# Designing a minibinder for ribonuclease VapC, swap by swap

The target is the bacterial ribonuclease VapC: MIAVDTNVLVRYLTNDDVEQARKAMTVLAGPDVILLPHTVLLELEWVLRAAYDLPPETIHRSLLQVLGLANVQIEKADDVAKALSWYESGMDFADALHLALATGVDRLLTFDQRFVKAAKAQGLPVQHIPIPSD

The starting design is a 72-residue minibinder: GSSEEAAMFFGIKKDKLKLKEEIKSEDIDEETRKKLQEKYDKVQEIFIGFNPLGDEDIEDLYKKIMKIVKKN

A model of the two together, with the target as the first chain:
């Protein structure tokens, strides 16, 4: 069992460095089981959005392709799939992943009204903390 | 819609993992094991070569893979 960092996945997905992309493809198609940490999945979305200016639908397909690799394993895969569904519906990916992985909680508290609104649209237990008056 | 793409990707992964499990089975002969391995390798080659950043149709990827997975 091995792990890869975010940059290996970026090279595979973008092919913006042909030599490194080839090496990444060789590892990803290889015989080793690859453990994908949730933090790497989260960073991958951010890199594709912030550094490559990719739209959410393209990023969503890219995340699905990485998770679709036969030797890639992620903990709580069913919960990650929920996060991907909420992301596809327009939720911020960090919000979606944090909420999906917060299993067994009664509710998630936030100051972010956009998060509350997006979660409410899905019937999910996210509540705003009141912002104090100054 | 958009949930259809996720179903195609995870369906492909499920089928690939079933092939890997069948290849390791002691219930099959070596000729069958070799055929399953060739099928798995072909599906892997097609899948890893898909460009998610391009205009490639994911439905065409799915159809190509399903032809191979379901071929006897």
């Amino acid at each position: 069992m091995i792990a890869v960092d975010t940059n290996v996945l970026v090279r595979y997905l973008t092919n913006d460095d042909v030599e490194q992309a080839r090496k990444a493809m060789t590892v990803l198609a290889g015989p080793d089981v690859i453990l994908l940490p949730h933090t790497v999945l989260l960073e991958l979305e951010w890199v594709l959005r912030a550094a490559y200016d990719l739209p959410p639908e393209t990023i969503h397909r890219s995340l699905l392709q990485v998770l679709g690799l036969a030797n890639v394993q992620i903990e709580k895969a069913d919960d990650v799939a929920k996060a991907l569904s909420w992301y596809e519906s327009g939720m911020d990916f960090a919000d979606a992943l944090h909420l999906a992985l917060a299993t067994g909680v009664d509710r998630l508290l936030t100051f972010d009204q956009r998060f509350v609104k997006a979660a409410k649209a899905q019937g999910l237990p996210v509540q705003h903390i009141p912002i104090p008056s100054d | 819609g958009s949930s259809e793409e996720a179903a195609m990707f995870f369906g492909i992964k499920k089928d690939k993992l079933k092939l890997k499990e069948e290849i390791k089975s002691e219930d099959i002969d070596e000729e069958t094991r070799k055929k399953l391995q060739e099928k798995y390798d072909k599906v892997q080659e097609i899948f890893i070569g898909f460009n998610p950043l391009g205009d490639e149709d994911i439905e065409d990827l799915y159809k190509k893979i399903m032809k191979i997975v379901k071929k006897n």

The site on VapC centres on a helix carrying Arg61, Leu64, Gln65 and Gly68, and on the following loop, Leu69 to Val72. The binder's first helix lies along this stretch and reaches target Glu88. Its second helix and the loop after it meet the same stretch and extend toward target Tyr12, Leu13, Met25 and Ala29.

All structures and binding changes here are a computational model's predictions, not experimental observations. Each variant is made from, and compared with, the baseline, meaning the best design so far.

## K13F/Q44G

How would K13F/Q44G change the interaction with the target?

Prediction: It would weaken it greatly.

In the baseline, Lys13 on the binder's first helix hydrogen-bonds to the backbone of target Leu67 and Val72 and rests against Gly68. Binder Gln44, on the second helix, only grazes target Ala70. The variant cannot be placed reliably on VapC. Phenylalanine lacks lysine's hydrogen-bond donor, and glycine tends to loosen helices, so either swap could be responsible.

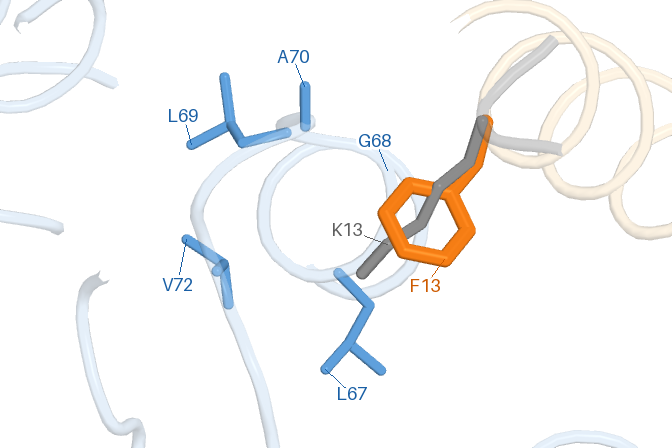
K13F laid onto the baseline pose near target Leu67, Gly68 and Val72, with the old side chain gray, the new one orange and target residues blue. Dashes in these pictures mark polar contacts in a single prediction; the description keeps to bonds found in a majority of the models.

## Y40N

After Y40N, does the binder attach to the target better than before?

Prediction: No, it is expected to attach far less well.

Tyr40, on the binder's second helix, only brushes target Ala70 and Asn71, yet with asparagine there no dependable binding pose emerges. Such light contact does not explain the loss. Perhaps the large ring helps support the binder's own fold.

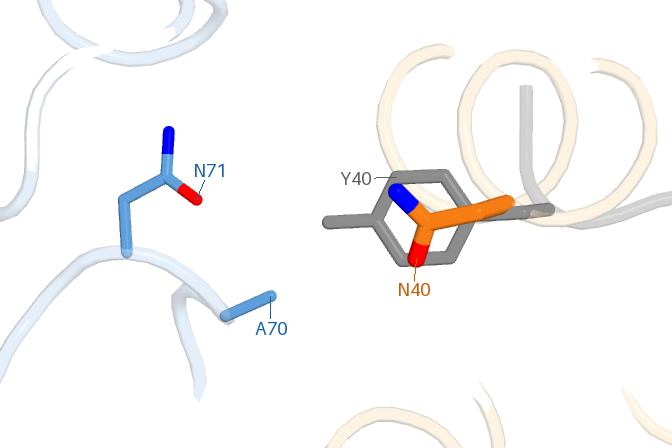
Y40N beside target Ala70 and Asn71.

## I48L

Suppose the budget covers only variants that improve binding. Does I48L qualify?

Prediction: It doesn't; computed binding is about flat, and the baseline stays.

Ile48, at the end of the binder's second helix, nestles among target Tyr12, Met25, Leu28, Ala29 and Leu69, with a backbone hydrogen bond to Tyr12. Leucine keeps only the packing against Tyr12 and Ala29. Elsewhere, binder Phe10 gains target Leu67, while binder Glu5 leaves target Arg61. An equally large hydrophobic side chain appears tolerable despite the thinner contact.

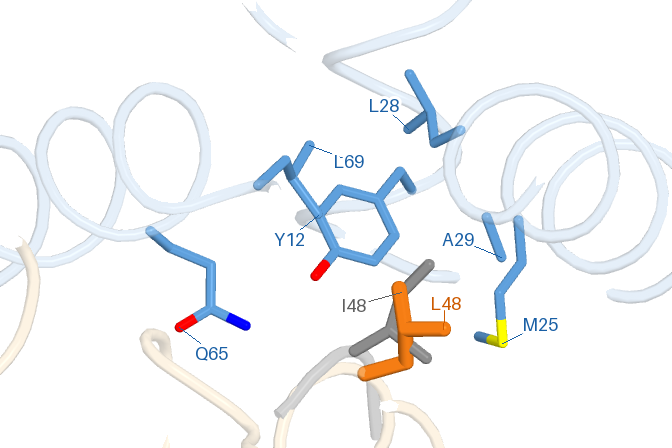
I48L among target Tyr12, Met25, Leu28, Ala29 and Leu69.

## Y40N/F50W/N51Q

Should Y40N/F50W/N51Q go into an affinity-maturation round?

Prediction: No; it seems to undermine binding severely.

In the baseline's loop, Phe50 lies against target Gln65 and hydrogen-bonds to it through the backbone, while Asn51 skims target Leu13. Both side chains grow, and the variant finds no convincing pose. Y40N was already very damaging alone, so this says little about the loop swaps.

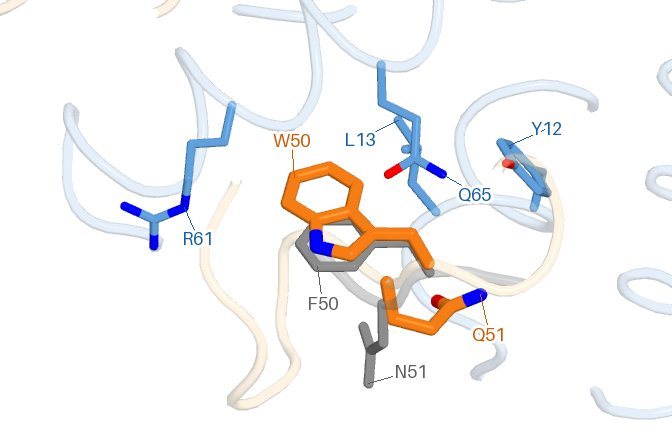
F50W and N51Q with target Tyr12, Leu13, Arg61 and Gln65.

## I48Y/F50T

Does binding get worse or better with I48Y/F50T?

Prediction: Much worse, most likely.

The modelled complex is too uncertain to read new contacts from. Tyrosine may be too bulky and polar for the hydrophobic patch that binder Ile48 occupies, and threonine offers less surface than binder Phe50 to cover target Gln65. Their effects cannot be separated.

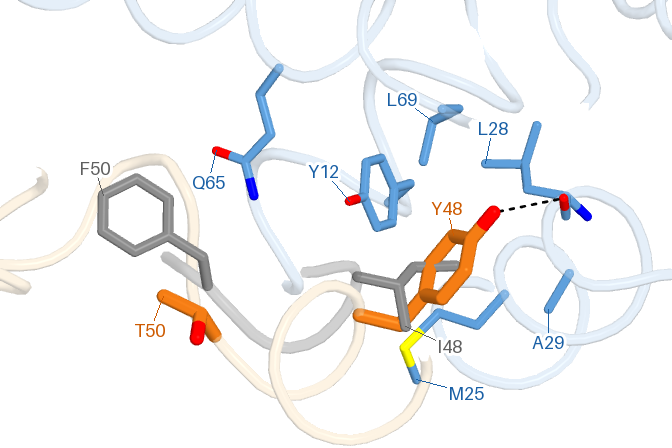
I48Y and F50T with target Tyr12, Met25, Leu28 and Gln65.

## K13M

What does K13M do to the binder's affinity for the target?

Prediction: It sharply lowers the computed affinity.

Methionine is long and flexible like lysine, but has no charged amino group to donate hydrogen bonds to the backbone of target Leu67 and Val72. This swap alone leaves the binder without a trustworthy pose, suggesting that lysine's tip matters and a similar shape is not enough.

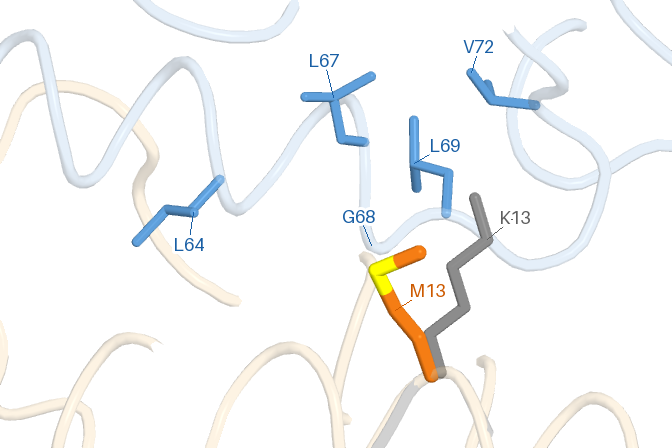
K13M laid onto the baseline pose near target Leu67, Gly68 and Val72.

## K13Y

How would K13Y change the interaction with VapC?

Prediction: It would make it far weaker.

Again no pose can be trusted. Tyrosine can donate a hydrogen bond, but a neutral hydroxyl on a rigid ring probably cannot bridge the backbone of target Leu67 and Val72 as binder Lys13 does.

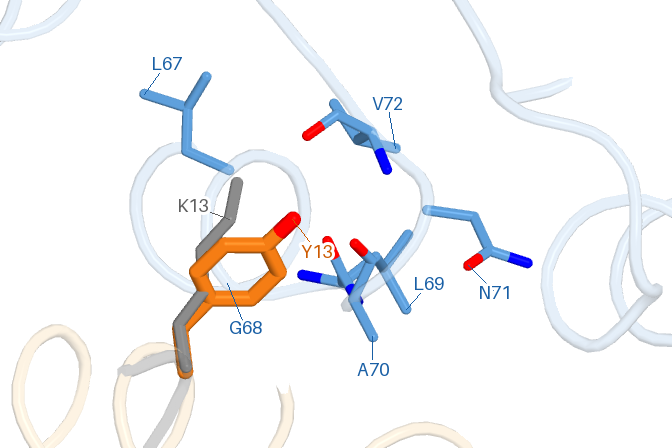
K13Y laid onto the baseline pose beside target Leu67 through Val72.

## L53I

Does the binder attach better after L53I?

Prediction: Yes, it is expected to attach better, and L53I joins the baseline.

This binder loop residue sits against target Leu13, Thr14, Leu54 and Thr58 both before and after, so its partners do not explain the gain. Isoleucine branches closer to the backbone, which may improve the fit or steady the loop.

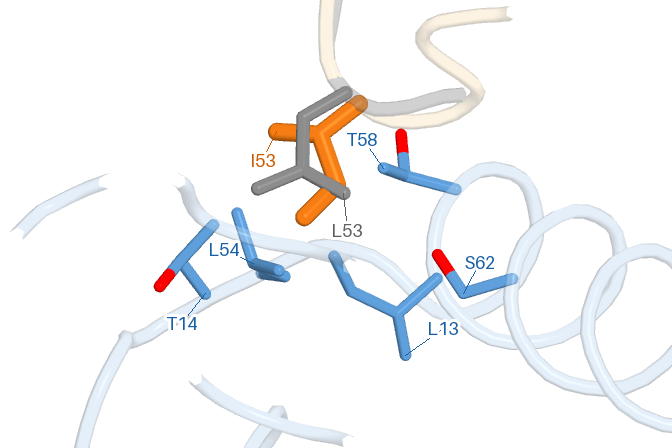
L53I against target Leu13, Thr14, Leu54 and Thr58.

## F10Q/K13R/I53T

If only improved binders are worth making, does F10Q/K13R/I53T qualify?

Prediction: It doesn't; modelled binding falls steeply.

In the baseline, binder Phe10 covers target Leu64 and Leu67, and binder Lys13 bonds to the backbone of target Leu67, Leu69 and Val72. The variant has no reliable placement. Glutamine and threonine bring polar groups to positions used for hydrophobic packing, while arginine keeps lysine's charge but broadens its tip. Any of these could contribute.

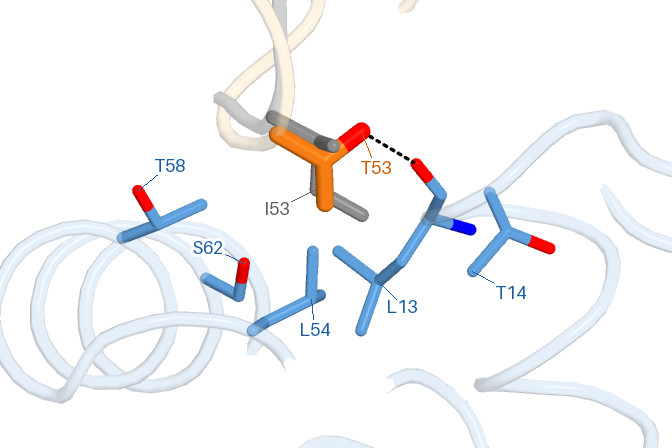
I53T with target Leu13, Thr14, Leu54 and Thr58.

## F10H/F47L

Does F10H/F47L belong in an affinity-maturation round?

Prediction: No; it seems to damage binding badly.

Phe47, on the binder's second helix, lies across target Gln65, Gly68 and Leu69, with a backbone hydrogen bond to Gln65. Glycine leaves a flat surface that a ring may cover better than leucine can. At binder position 10, histidine is a more polar partner for the target's leucines. With no credible pose for the variant, both explanations remain guesses.

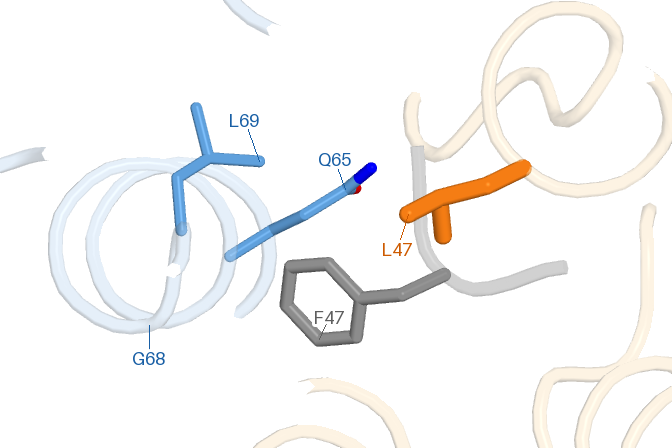
F47L beside target Gln65, Gly68 and Leu69.

## G1K/E5W

Is binding worse or better with G1K/E5W?

Prediction: Worse, most likely.

Binder Gly1 grazes target Glu88, whereas lysine there makes no lasting contact. Tryptophan keeps binder Glu5's packing against target Arg61 and removes a negative charge near target Glu88. That sounds helpful, so the contacts do not readily account for the decline.

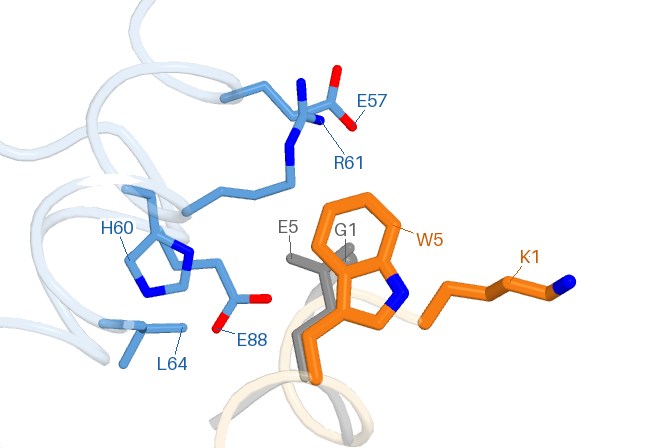
E5W and G1K with target His60, Arg61, Leu64 and Glu88.

## S2G/K16M/F50H

What does S2G/K16M/F50H do to affinity?

Prediction: It raises the computed affinity greatly, and all three swaps enter the baseline.

Binder Gly2 keeps the backbone hydrogen bond to target Glu88 but loses serine's packing. Met16, on the binder's first helix, stays against target Ala70 while giving up lysine's bond to the Gly68 backbone. Binder His50 still leans on target Gln65, without the backbone hydrogen bond.

The gains appear elsewhere: binder Lys13 now packs against target Leu69, and binder Gln44 against target Ala29. The binder may be settling more snugly overall, but no single swap can take the credit.

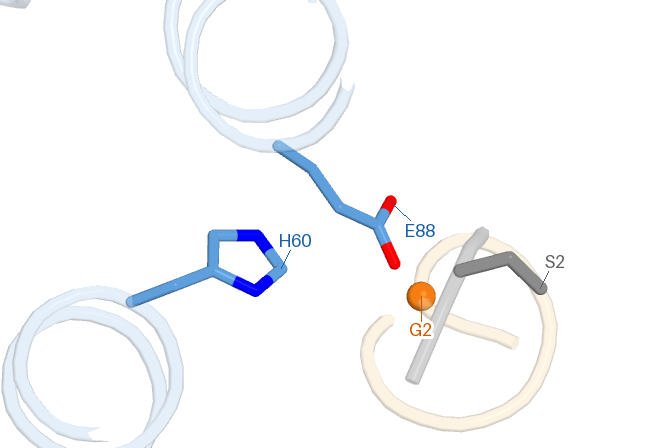
S2G near target His60 and Glu88.

## G1N/N51I/I53V

How would G1N/N51I/I53V alter the interaction?

Prediction: It would weaken it a great deal.

Binder positions 1 and 51 remain at the fringe of the interface. Binder Val53 keeps target Thr58 but loses Leu13, Thr14 and Leu54, so valine may be too short, though it is not tested alone. Neighbouring contacts shift too: binder Pro52 loses its backbone bond to target Arg61 and meets Leu13, while binder His50 trades packing against target Gln65 for a backbone bond.

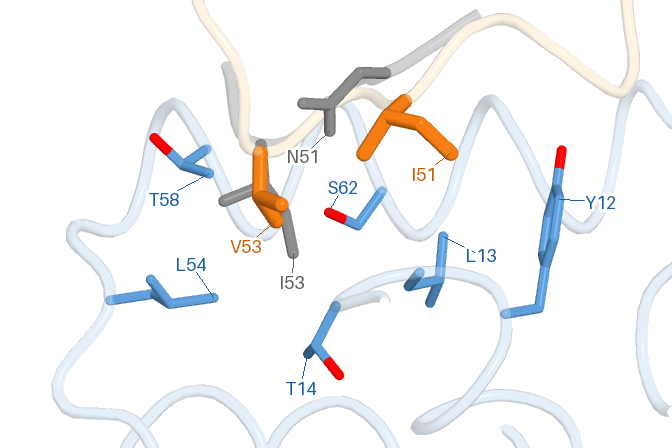
I53V and N51I with target Tyr12, Leu13, Thr14, Leu54 and Thr58.

## K20Q/H50Y/P52R

With K20Q/H50Y/P52R, does the binder attach better than before?

Prediction: No, it is expected to attach less well.

Binder Gln20 preserves lysine's hydrogen bond to target Asn71, and binder Tyr50 adds a backbone bond to target Gln65. The larger change is at binder Pro52, which fits against target Arg61, Ser62 and Gln65 and bonds to Arg61 through its backbone. Arginine abandons all this for target Asn15.

Binder Phe47 also loses its bond to target Gln65, and binder Ile48 leaves target Leu69. A new salt bridge from binder Glu5 to target Arg61 apparently cannot compensate.

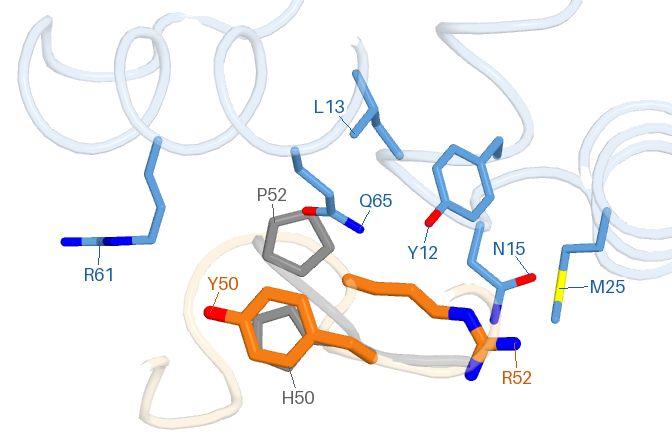
P52R and H50Y near target Asn15, Arg61 and Gln65, with the old binder laid onto the new pose.

## P52Y

On a budget reserved for better binding, does P52Y qualify?

Prediction: It doesn't; modelled binding goes down.

Like arginine, tyrosine exchanges proline's contacts for target Asn15. Binder Phe47 loses its bond to target Gln65, and binder His50 and Met16 lose their packing, although binder Glu5 and Phe9 gain interactions with target Arg61. This isolated swap suggests that compact, rigid proline helps seat the loop against the target helix.

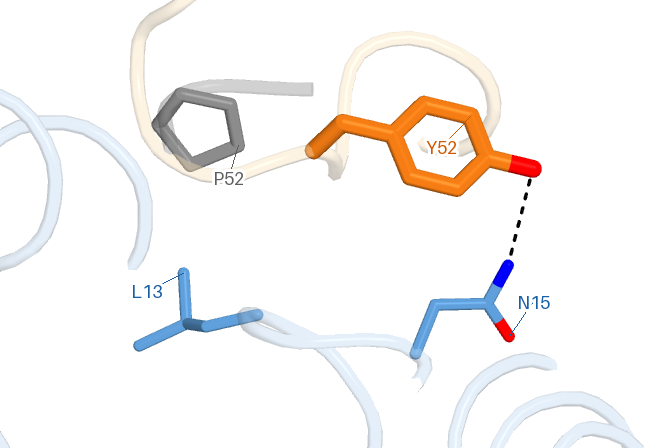
P52Y near target Leu13 and Asn15, with the old binder laid onto the new pose.

## E5R/P52L

Should E5R/P52L be picked for affinity maturation?

Prediction: No; it seems to undermine binding heavily.

Binder Leu52 retains only target Gln65 among proline's partners, and binder Met16 and His50 again lose their packing. Binder Arg5 also puts a positive charge beside target Arg61. Repulsion plausibly adds to the cost of removing proline.

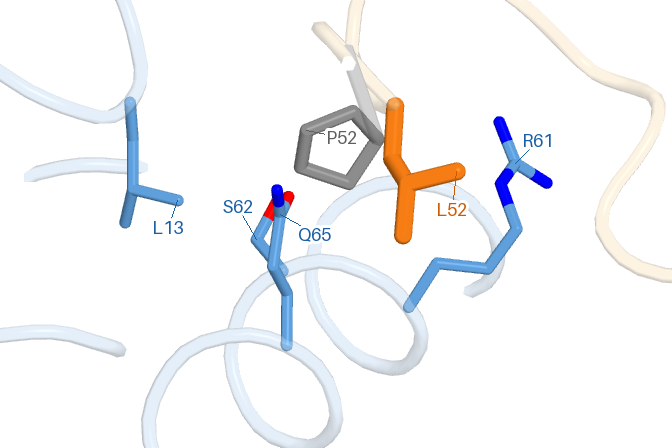
P52L with target Leu13, Arg61, Ser62 and Gln65.

## Q44M/K71A

Does Q44M/K71A make binding worse or better?

Prediction: Better, most likely, so both swaps join the baseline.

Binder Met44 rests against target Ala29 as glutamine did, and its nonpolar side chain may suit alanine's methyl group better. Binder position 71 has no persistent target contact before or after. Met44 is the easier explanation, but an indirect effect of K71A remains possible.

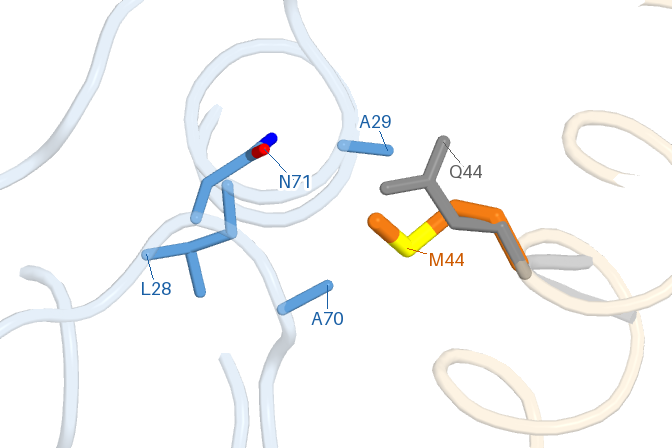
Q44M with target Leu28, Ala29, Ala70 and Asn71.

## E22L/E38A/I48L

What does E22L/E38A/I48L do to affinity for VapC?

Prediction: It lowers the computed affinity.

Binder positions 22 and 38 make no lasting target contact in either form. Binder Leu48 loses target Met25 but keeps isoleucine's other contacts. Because I48L alone was roughly neutral earlier, the cost may come from removing the glutamates, or from leucine fitting this baseline differently.

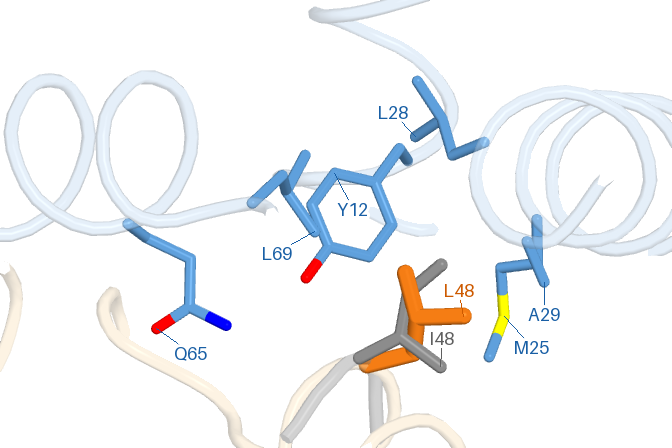
I48L with target Tyr12, Met25, Leu28, Ala29 and Leu69.

## S2G/K16M/Q44M/F50H/L53I/K71A together

The best design overall carries these six swaps. Its interface is modelled with confidence, and it is predicted to bind far better than the starting design.

Its sequence is: GGSEEAAMFFGIKKDMLKLKEEIKSEDIDEETRKKLQEKYDKVMEIFIGHNPIGDEDIEDLYKKIMKIVKAN

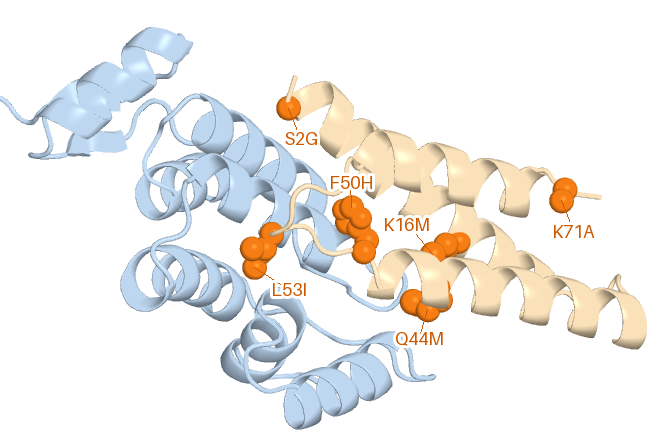
The whole final complex, with the target pale blue, the binder pale orange and side chains that differ from the start as orange spheres.

## What VapC wants from a binder

On the binder's first helix, the predictions favor lysine at position 13, donating hydrogen bonds to the backbone of target Leu67, Leu69 and Val72. Nearby, binder Ala6, Phe9 and Phe10 give hydrophobic cover to target Leu64. On the second helix, they favor keeping Phe47 over target Gly68 and a branched hydrophobic residue at 48, preferably isoleucine. Binder Tyr40 also appears important, and in the final model it joins binder Lys20 in hydrogen-bonding to target Asn71.

In the binder's loop, the predictions favor proline at 52, against target Arg61, Ser62 and Gln65, and isoleucine at 53, against target Leu13, Thr14, Leu54 and Thr58. Binder Gly2, Met16 and His50 are supported only as a group, as are Met44 and Ala71.

The clearest things to avoid in the binder, by these predictions, are methionine or an aromatic ring at 13, asparagine at 40 and a bulky replacement for Pro52. Combined swaps argue more tentatively against polar residues at 10, smaller ones at 53, tyrosine at 48 and a positive charge facing target Arg61.